Editing an antibody Fv against a Mycoplasma helix-hairpin-helix protein

The target, a DNA polymerase helix-hairpin-helix motif domain-containing protein from Mycoplasma sp. (possibly just one domain): MSRGFKFRNIDIYRSLEKTFILHEDNESLIIPLMAIDGLGEQVAKNIVVEREKGSFISEKDFIDRTKINKTQLGKLKALDILNFN

The starting Fv: VH: EVQLVESGAEVKKPGASVKVSCKASGYTFTHHAMHWVRQAPGQRLEWMGWILPDNGITKYSQKFQDRVTITRDTSASTAYMELSSLRSEDTAIYYCARLEFNKDKSAKEPPPAYFQYWGQGTLVTVSS VL: QSALTQPASVSGSPGQSITISCTGTSSDVEYLNSVSWFQQHPGKAPKLMLYDVSKRPSGVSSRFSGSKSGNTASLTISGLQAEDEADYYCSSSADGLIWVFGGGTKLTVL

Here is the predicted structure of the unmutated complex.
Amino acid sequence: MSRGFKFRNIDIYRSLEKTFILHEDNESLIIPLMAIDGLGEQVAKNIVVEREKGSFISEKDFIDRTKINKTQLGKLKALDILNFN
Amino acid sequence: EVQLVESGAEVKKPGASVKVSCKASGYTFTHHAMHWVRQAPGQRLEWMGWILPDNGITKYSQKFQDRVTITRDTSASTAYMELSSLRSEDTAIYYCARLEFNKDKSAKEPPPAYFQYWGQGTLVTVSS
Amino acid sequence: QSALTQPASVSGSPGQSITISCTGTSSDVEYLNSVSWFQQHPGKAPKLMLYDVSKRPSGVSSRFSGSKSGNTASLTISGLQAEDEADYYCSSSADGLIWVFGGGTKLTVL
């Protein structure tokens, strides 16, 4: 049975590299990291692996752990999905 | 009833751009990704990219990423595909297609996805 | 360039069954996890015949069936009819991000 889904923004702590995830509400899908054009598979994998080791505590920490380049980082910032405390 | 109605045929010269529209009706426009697929005469179907209308996120085929721009106007329930720097080999029919997800009782992840609804196609001819 | 390979043509006589194959590259078994099949008559948009390997949308004849074995998906048309003469395409996406169509198969009904 098909139907429409709301699309939830990319979530650094939940999104998979390439695969949409059905949200717990069963009415929305979480957008994968590689939906961002130019975000390579290795950087996406690094995000998924590194977030399991602990939260990202700063932009520098994120860059160091994921090896994201300046262009890719700019795309993530434009989507307002990075939140460091 | 779900309908996708595309803009009319276009004739363009090499180097120009073309912008094809796809007006959607009969469903909640923002709850489905919209894809663009083209077919040159006598050739295979070729996926170009998609847009998530709610937030404007796009994904493009590697082949087209430098020349294609997909946009939408949610208030008009309309998606657009713009292809720049046209060449003669860009002569093709351009289709919009709505992505479906099967939310059946299957716990499959991701849910199975497919294209049930297609626009009628827009012929773009690129010639001198 | 396509990750999905189809035979260029197949033929059959009315009443026979025919099968069209769609083979992924050797390492991309997941491409076939949600295979769709499309029928396209000349001058028409593609029509969805099967999705998720074997599921039929409403209004599609039970003569159309699908299966998968390894990295090959198959569309079988039983009770072949003249109107089945068309081009047939498989498509898939392993993850929902990148979509691929097979090269297409011309079915001739003799």

The site includes an N-terminal stretch from Ser2 to Phe7, hydrophobic residues such as Phe20, Leu29, Ile31, Met34 and Ala35, and the acidic Asp37. Binder residues are marked VH or VL, unmarked residues are the target's, and numbering is sequential along each chain. All structures and binding effects here are computed, not measured. Each design is built on and compared with the best so far, called the template.

1. Q: What happens with VH K59V, E100Y and F101W plus VL L97I?

A: Computed binding drops sharply, with no reliable pose. In the template, VH Lys59 forms a salt bridge with Asp37, VH Glu100 touches Ser2, VH Phe101 lies against Phe5, Phe7 and Leu29, and VL Leu97 covers Pro32, Met34 and Ala35. Valine cannot pair with a charge and tryptophan may crowd its neighbours, but blame cannot be assigned.

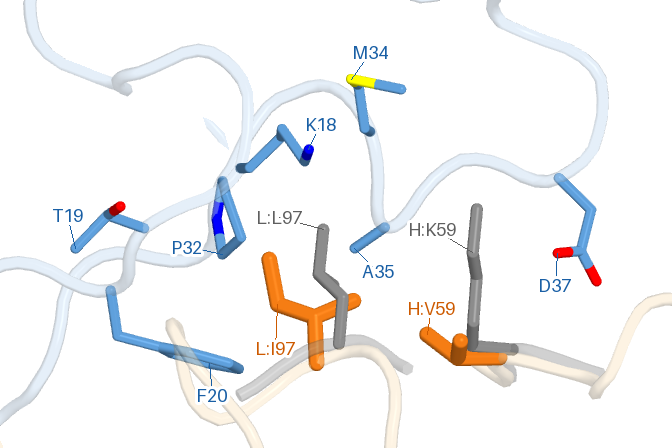
VL L97I and VH K59V laid onto the template's pose near Met34, Ala35 and Asp37, with old side chains gray, new ones orange and target residues blue. Dashes in these pictures mark polar contacts in a single prediction; the discussion ignores those that don't recur across predictions.

2. Q: How do VH E100D, F101K and P111D fare with VL Y51K?

A: This is a far poorer predicted binder, and its placement is uncertain. VH Phe101 and VH Pro111 in CDR-H3 both rest on Leu29, so charges there plausibly spoil a hydrophobic contact. Framework residue VL Tyr51 only grazes Met1 in the template.

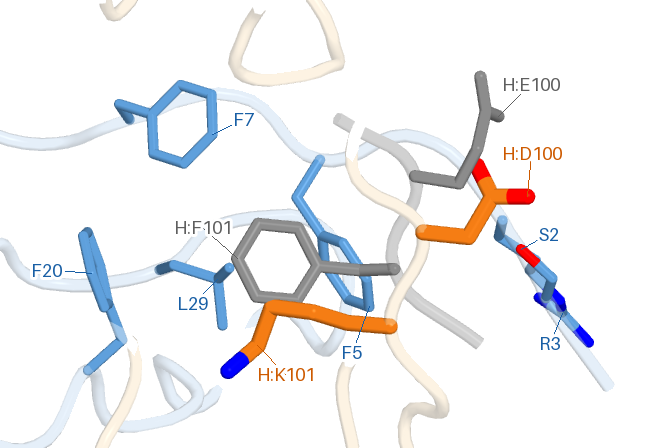
VH F101K and E100D with Ser2, Phe5, Phe7 and Leu29.

3. Q: What does VH N55K do in CDR-H2?

A: Computed binding goes up, and this becomes the template. The asparagine only brushes Ile31, whereas the lysine packs against Asn9, probably thanks to its longer reach. VH Tyr114 loses contact with Ser2.

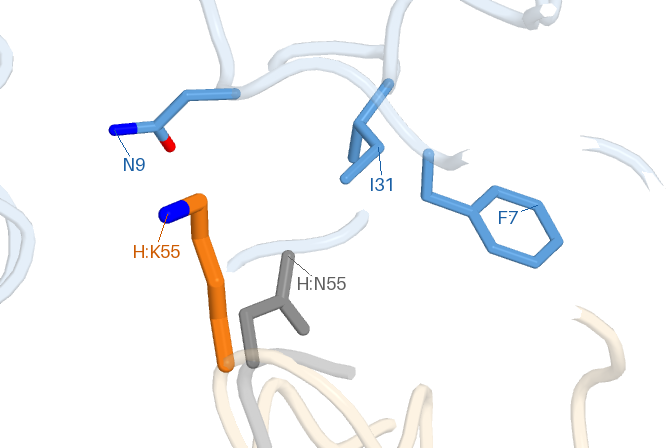
VH N55K with Phe7, Asn9 and Ile31.

4. Q: What about VH H31F with N102S?

A: The pair is predicted to be advantageous, and both edits are kept. In CDR-H1, VH Phe31 retains the histidine's packing on Gly4, Phe5 and Lys6 and its backbone hydrogen bond to Phe5. VH Ser102 lightly touches Phe5, while VH Lys103 shifts from Arg3 to Gly4. A less polar ring may suit this stretch, though neither edit is tested alone.

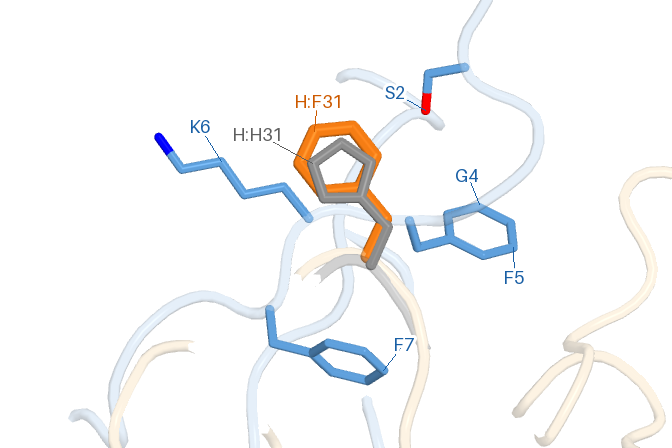
VH H31F with Gly4, Phe5 and Lys6.

5. Q: And VH L52R, K59E, F101Y and S102G together?

A: The set is predicted to be severely damaging, leaving no trustworthy pose. Arginine replaces a leucine that sits on Phe7 and Ile31, and glutamate brings negative charge near Asp37. Tyrosine adds a hydroxyl among hydrophobic residues, while glycine may loosen CDR-H3. Any of these could contribute.

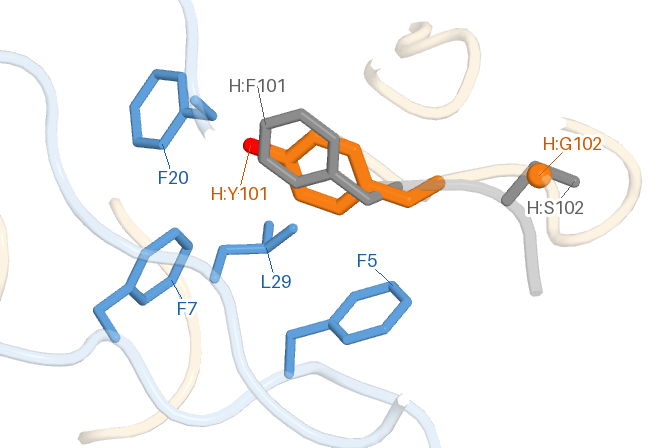
VH F101Y and S102G laid onto the template's pose near Phe5, Phe7, Phe20 and Leu29.

6. Q: What follows from VH H32Y and L52W with VL D95N and I98E?

A: The result is a better predicted binder and the new template. VH Trp52 keeps the leucine's contacts with Phe7 and Ile31 and adds Arg8 and Asn9. VH Tyr32 meets Phe5 and Lys6 instead of Gly4, and the backbone bond from VH Phe31 moves from Phe5 to Phe7. VL Asn95 only skims Lys18, where the aspartate packed, and VL Glu98 makes no lasting contact. Broader aromatic coverage is a plausible cause, but the edits share the credit.

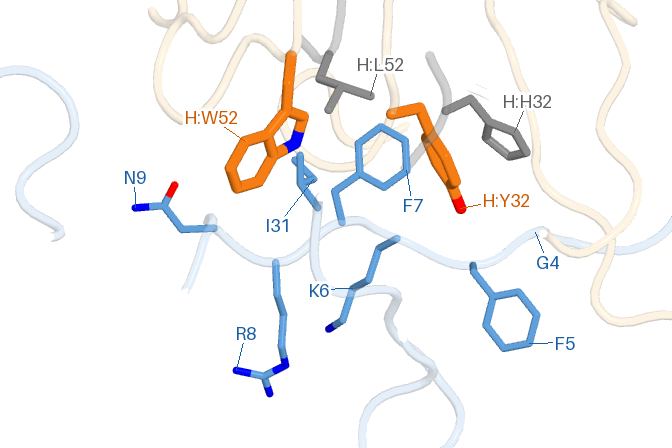
VH L52W and H32Y with Phe5, Lys6, Phe7, Arg8, Asn9 and Ile31.

7. Q: How does VH K59H compare?

A: It is predicted to be tolerated, with no real gain, so lysine stays. Both side chains pack against Ala35. Lysine hydrogen-bonds to the Met34 backbone, and histidine to the Ala35 backbone and Asp37, apparently an even trade.

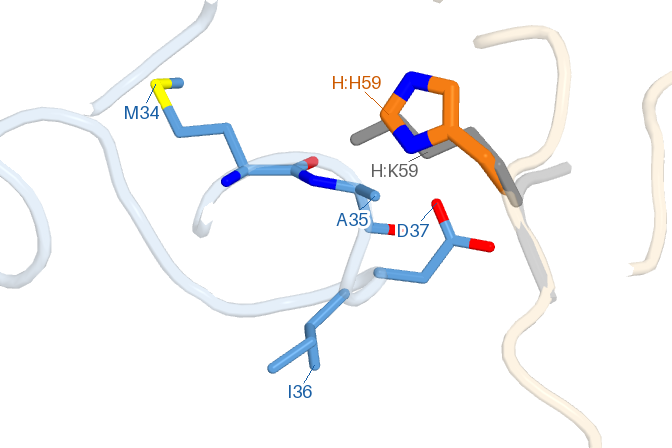
VH K59H with Met34, Ala35 and Asp37.

8. Q: What comes of VH W52F, T58K, K103G and P111V?

A: Computed binding falls steeply, and no dependable pose emerges. In the template, VH Thr58 forms a backbone bond with Asp37, VH Lys103 pairs with Glu27, and VH Pro111 lies on Phe5 and Leu29. Removing both the lysine side chain and the rigid proline may unsettle CDR-H3, although the edits to CDR-H2 could also matter.

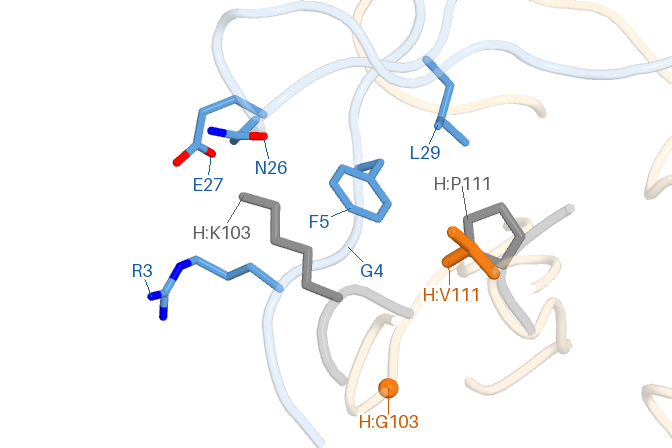
VH K103G and P111V laid onto the template's pose near Phe5, Glu27 and Leu29.

9. Q: What about VH T58S alone?

A: Computed binding goes down. The backbone hydrogen bond with Asp37 disappears, leaving only faint contact with Ala35 and Asp37. Threonine's branched side chain may help hold the backbone in a bonding position.

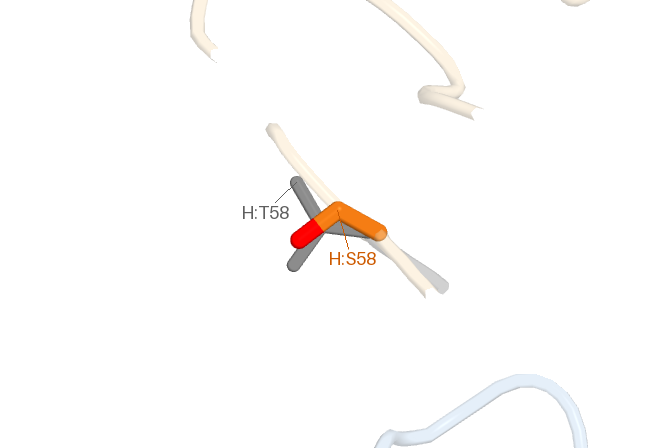
VH T58S, with no target residue near enough to draw.

10. Q: What is the effect of VH F101L?

A: This single edit makes a much poorer predicted binder. Leucine keeps the backbone bond, by now to Phe5, and still reaches Phe7 and Leu29, but loses packing against Phe5 and Phe20. Being hydrophobic seems insufficient here: the broad, flat ring probably fills this aromatic cluster more completely.

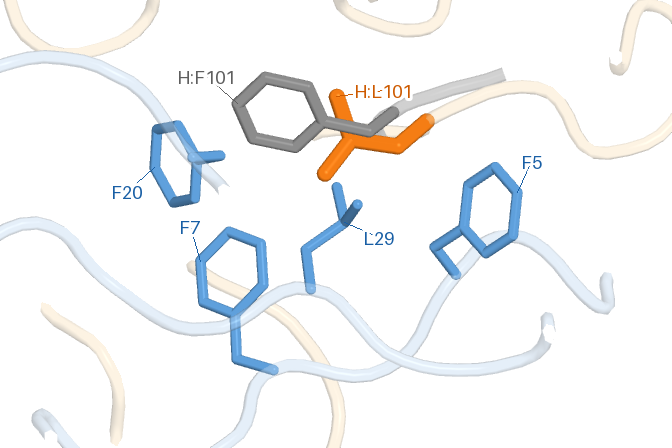
VH F101L with Phe5, Phe7, Phe20 and Leu29.

11. Q: And VH F115L, at the end of CDR-H3?

A: Computed binding is essentially unchanged, and the template stands. Neither side chain holds a contact with the target. Elsewhere, CDR-H2 gains contacts with Ile31, Ile36 and Asp37 while CDR-H3 loses some with Gly4 and Phe5, shifts that may cancel.

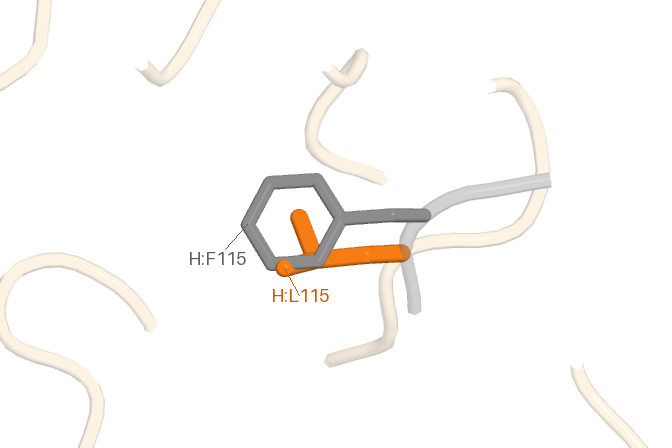
VH F115L, with no target residue close enough to show.

12. Q: How does VH W52F fare with VL N95D?

A: The pair is predicted to be tolerated, but is not adopted. Phenylalanine covers Phe7, Arg8, Asn9 and Ile31 just as tryptophan does, suggesting that either ring serves. VL Asp95, like the asparagine, only grazes Lys18 and Phe20. New links from VH Asp54 to Asn9 and VH Lys55 to Asp80 bring no net gain.

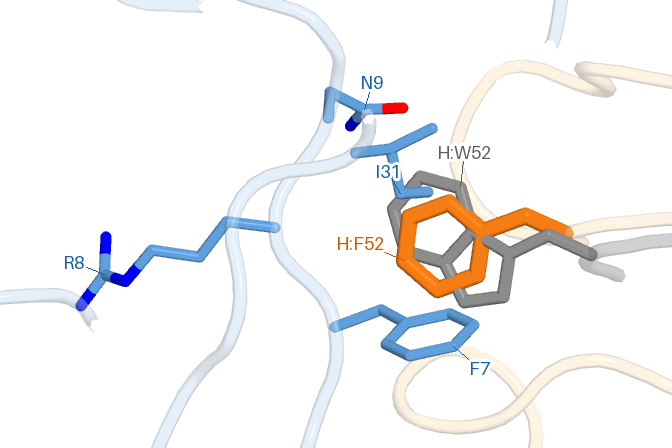
VH W52F with Phe7, Arg8, Asn9 and Ile31.

13. Q: What happens with VH I57V, E100D and P111F plus VL L97D?

A: These edits are predicted to be highly damaging, and the pose is unresolved. Aspartate puts a charge where VL Leu97 meets Phe20, Pro32, Met34 and Ala35. Valine shortens the side chain touching Ile10, Ala35 and Leu79. The other edits may disturb the VH Glu100 bond to Gly4 and the fit against Leu29. Their effects cannot be separated.

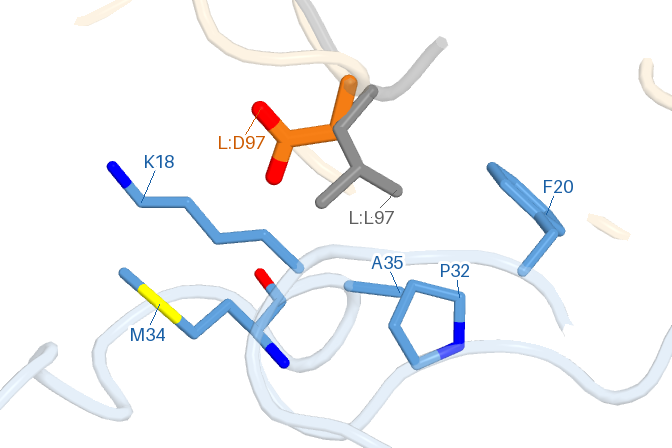
VL L97D laid onto the template's pose near Phe20, Pro32, Met34 and Ala35.

14. Q: What does VH K103G do by itself?

A: It gives a poorer predicted binder. Lysine lies along Arg3, Gly4 and Phe5 and forms a salt bridge with Glu27, whereas glycine barely reaches the N-terminal stretch. Length and charge may both count. The loss is smaller than in design 8, so the other edits there probably add harm.

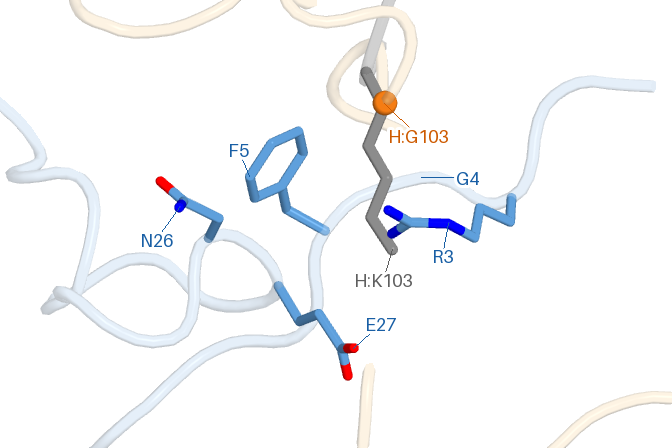
VH K103G with Arg3, Gly4, Phe5 and Glu27.

15. Q: What about VH F31V, W52F, I57F and K103G?

A: Computed binding goes down sharply. VH Val31 and VH Phe52 keep their predecessors' contacts, and VH Phe57 trades Ala35 for Ile31. VH Gly103 gains a backbone bond to Arg3 but gives up the salt bridge, and VH Glu100 lets go of Gly4. K103G likely explains part of the drop, but the contacts do not clearly account for the rest.

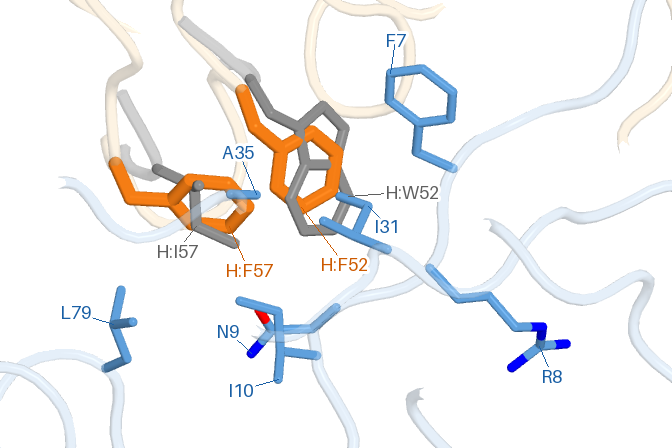
VH I57F and W52F with Phe7, Ile10, Ile31, Ala35 and Leu79.

The best overall is design 6, a far better predicted binder than the start, with a confidently modelled interface. It carries VH H31F, H32Y, L52W, N55K and N102S, plus VL D95N and I98E.

Its sequence: VH: EVQLVESGAEVKKPGASVKVSCKASGYTFTFYAMHWVRQAPGQRLEWMGWIWPDKGITKYSQKFQDRVTITRDTSASTAYMELSSLRSEDTAIYYCARLEFSKDKSAKEPPPAYFQYWGQGTLVTVSS VL: QSALTQPASVSGSPGQSITISCTGTSSDVEYLNSVSWFQQHPGKAPKLMLYDVSKRPSGVSSRFSGSKSGNTASLTISGLQAEDEADYYCSSSANGLEWVFGGGTKLTVL

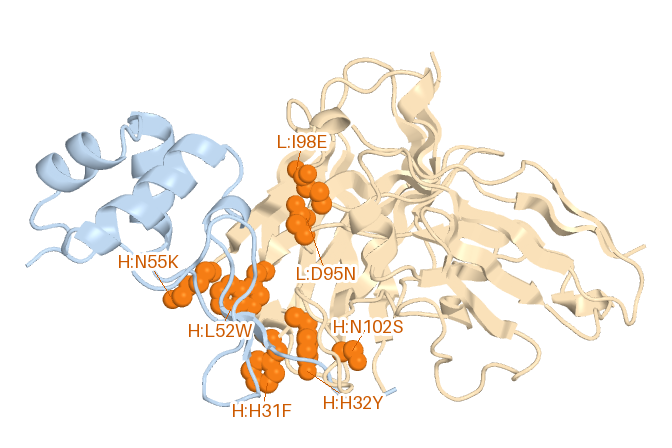
The final complex, with the target pale blue, the binder pale orange and side chains that differ from the start as orange spheres.

So what does this target want? The predictions favor phenylalanine at VH 101, set among Phe5, Phe7, Phe20 and Leu29, and tryptophan or phenylalanine at VH 52, over Phe7 and Ile31. They favor lysine at VH 55 to reach Asn9, lysine at VH 103 to pair with Glu27, and threonine at VH 58 for the backbone bond to Asp37. VH 59 accepts lysine or histidine as a hydrogen-bond donor. With less direct evidence, they favor aromatics at VH 31 and 32 along the N-terminal stretch, and keeping VH Ile57, VH Pro111 and VL Leu97 on their hydrophobic patches.

The predictions argue against shrinking VH Phe101, VH Lys103 or VH Thr58. Charges on the hydrophobic patches also look unwise, although they are only tried alongside other edits.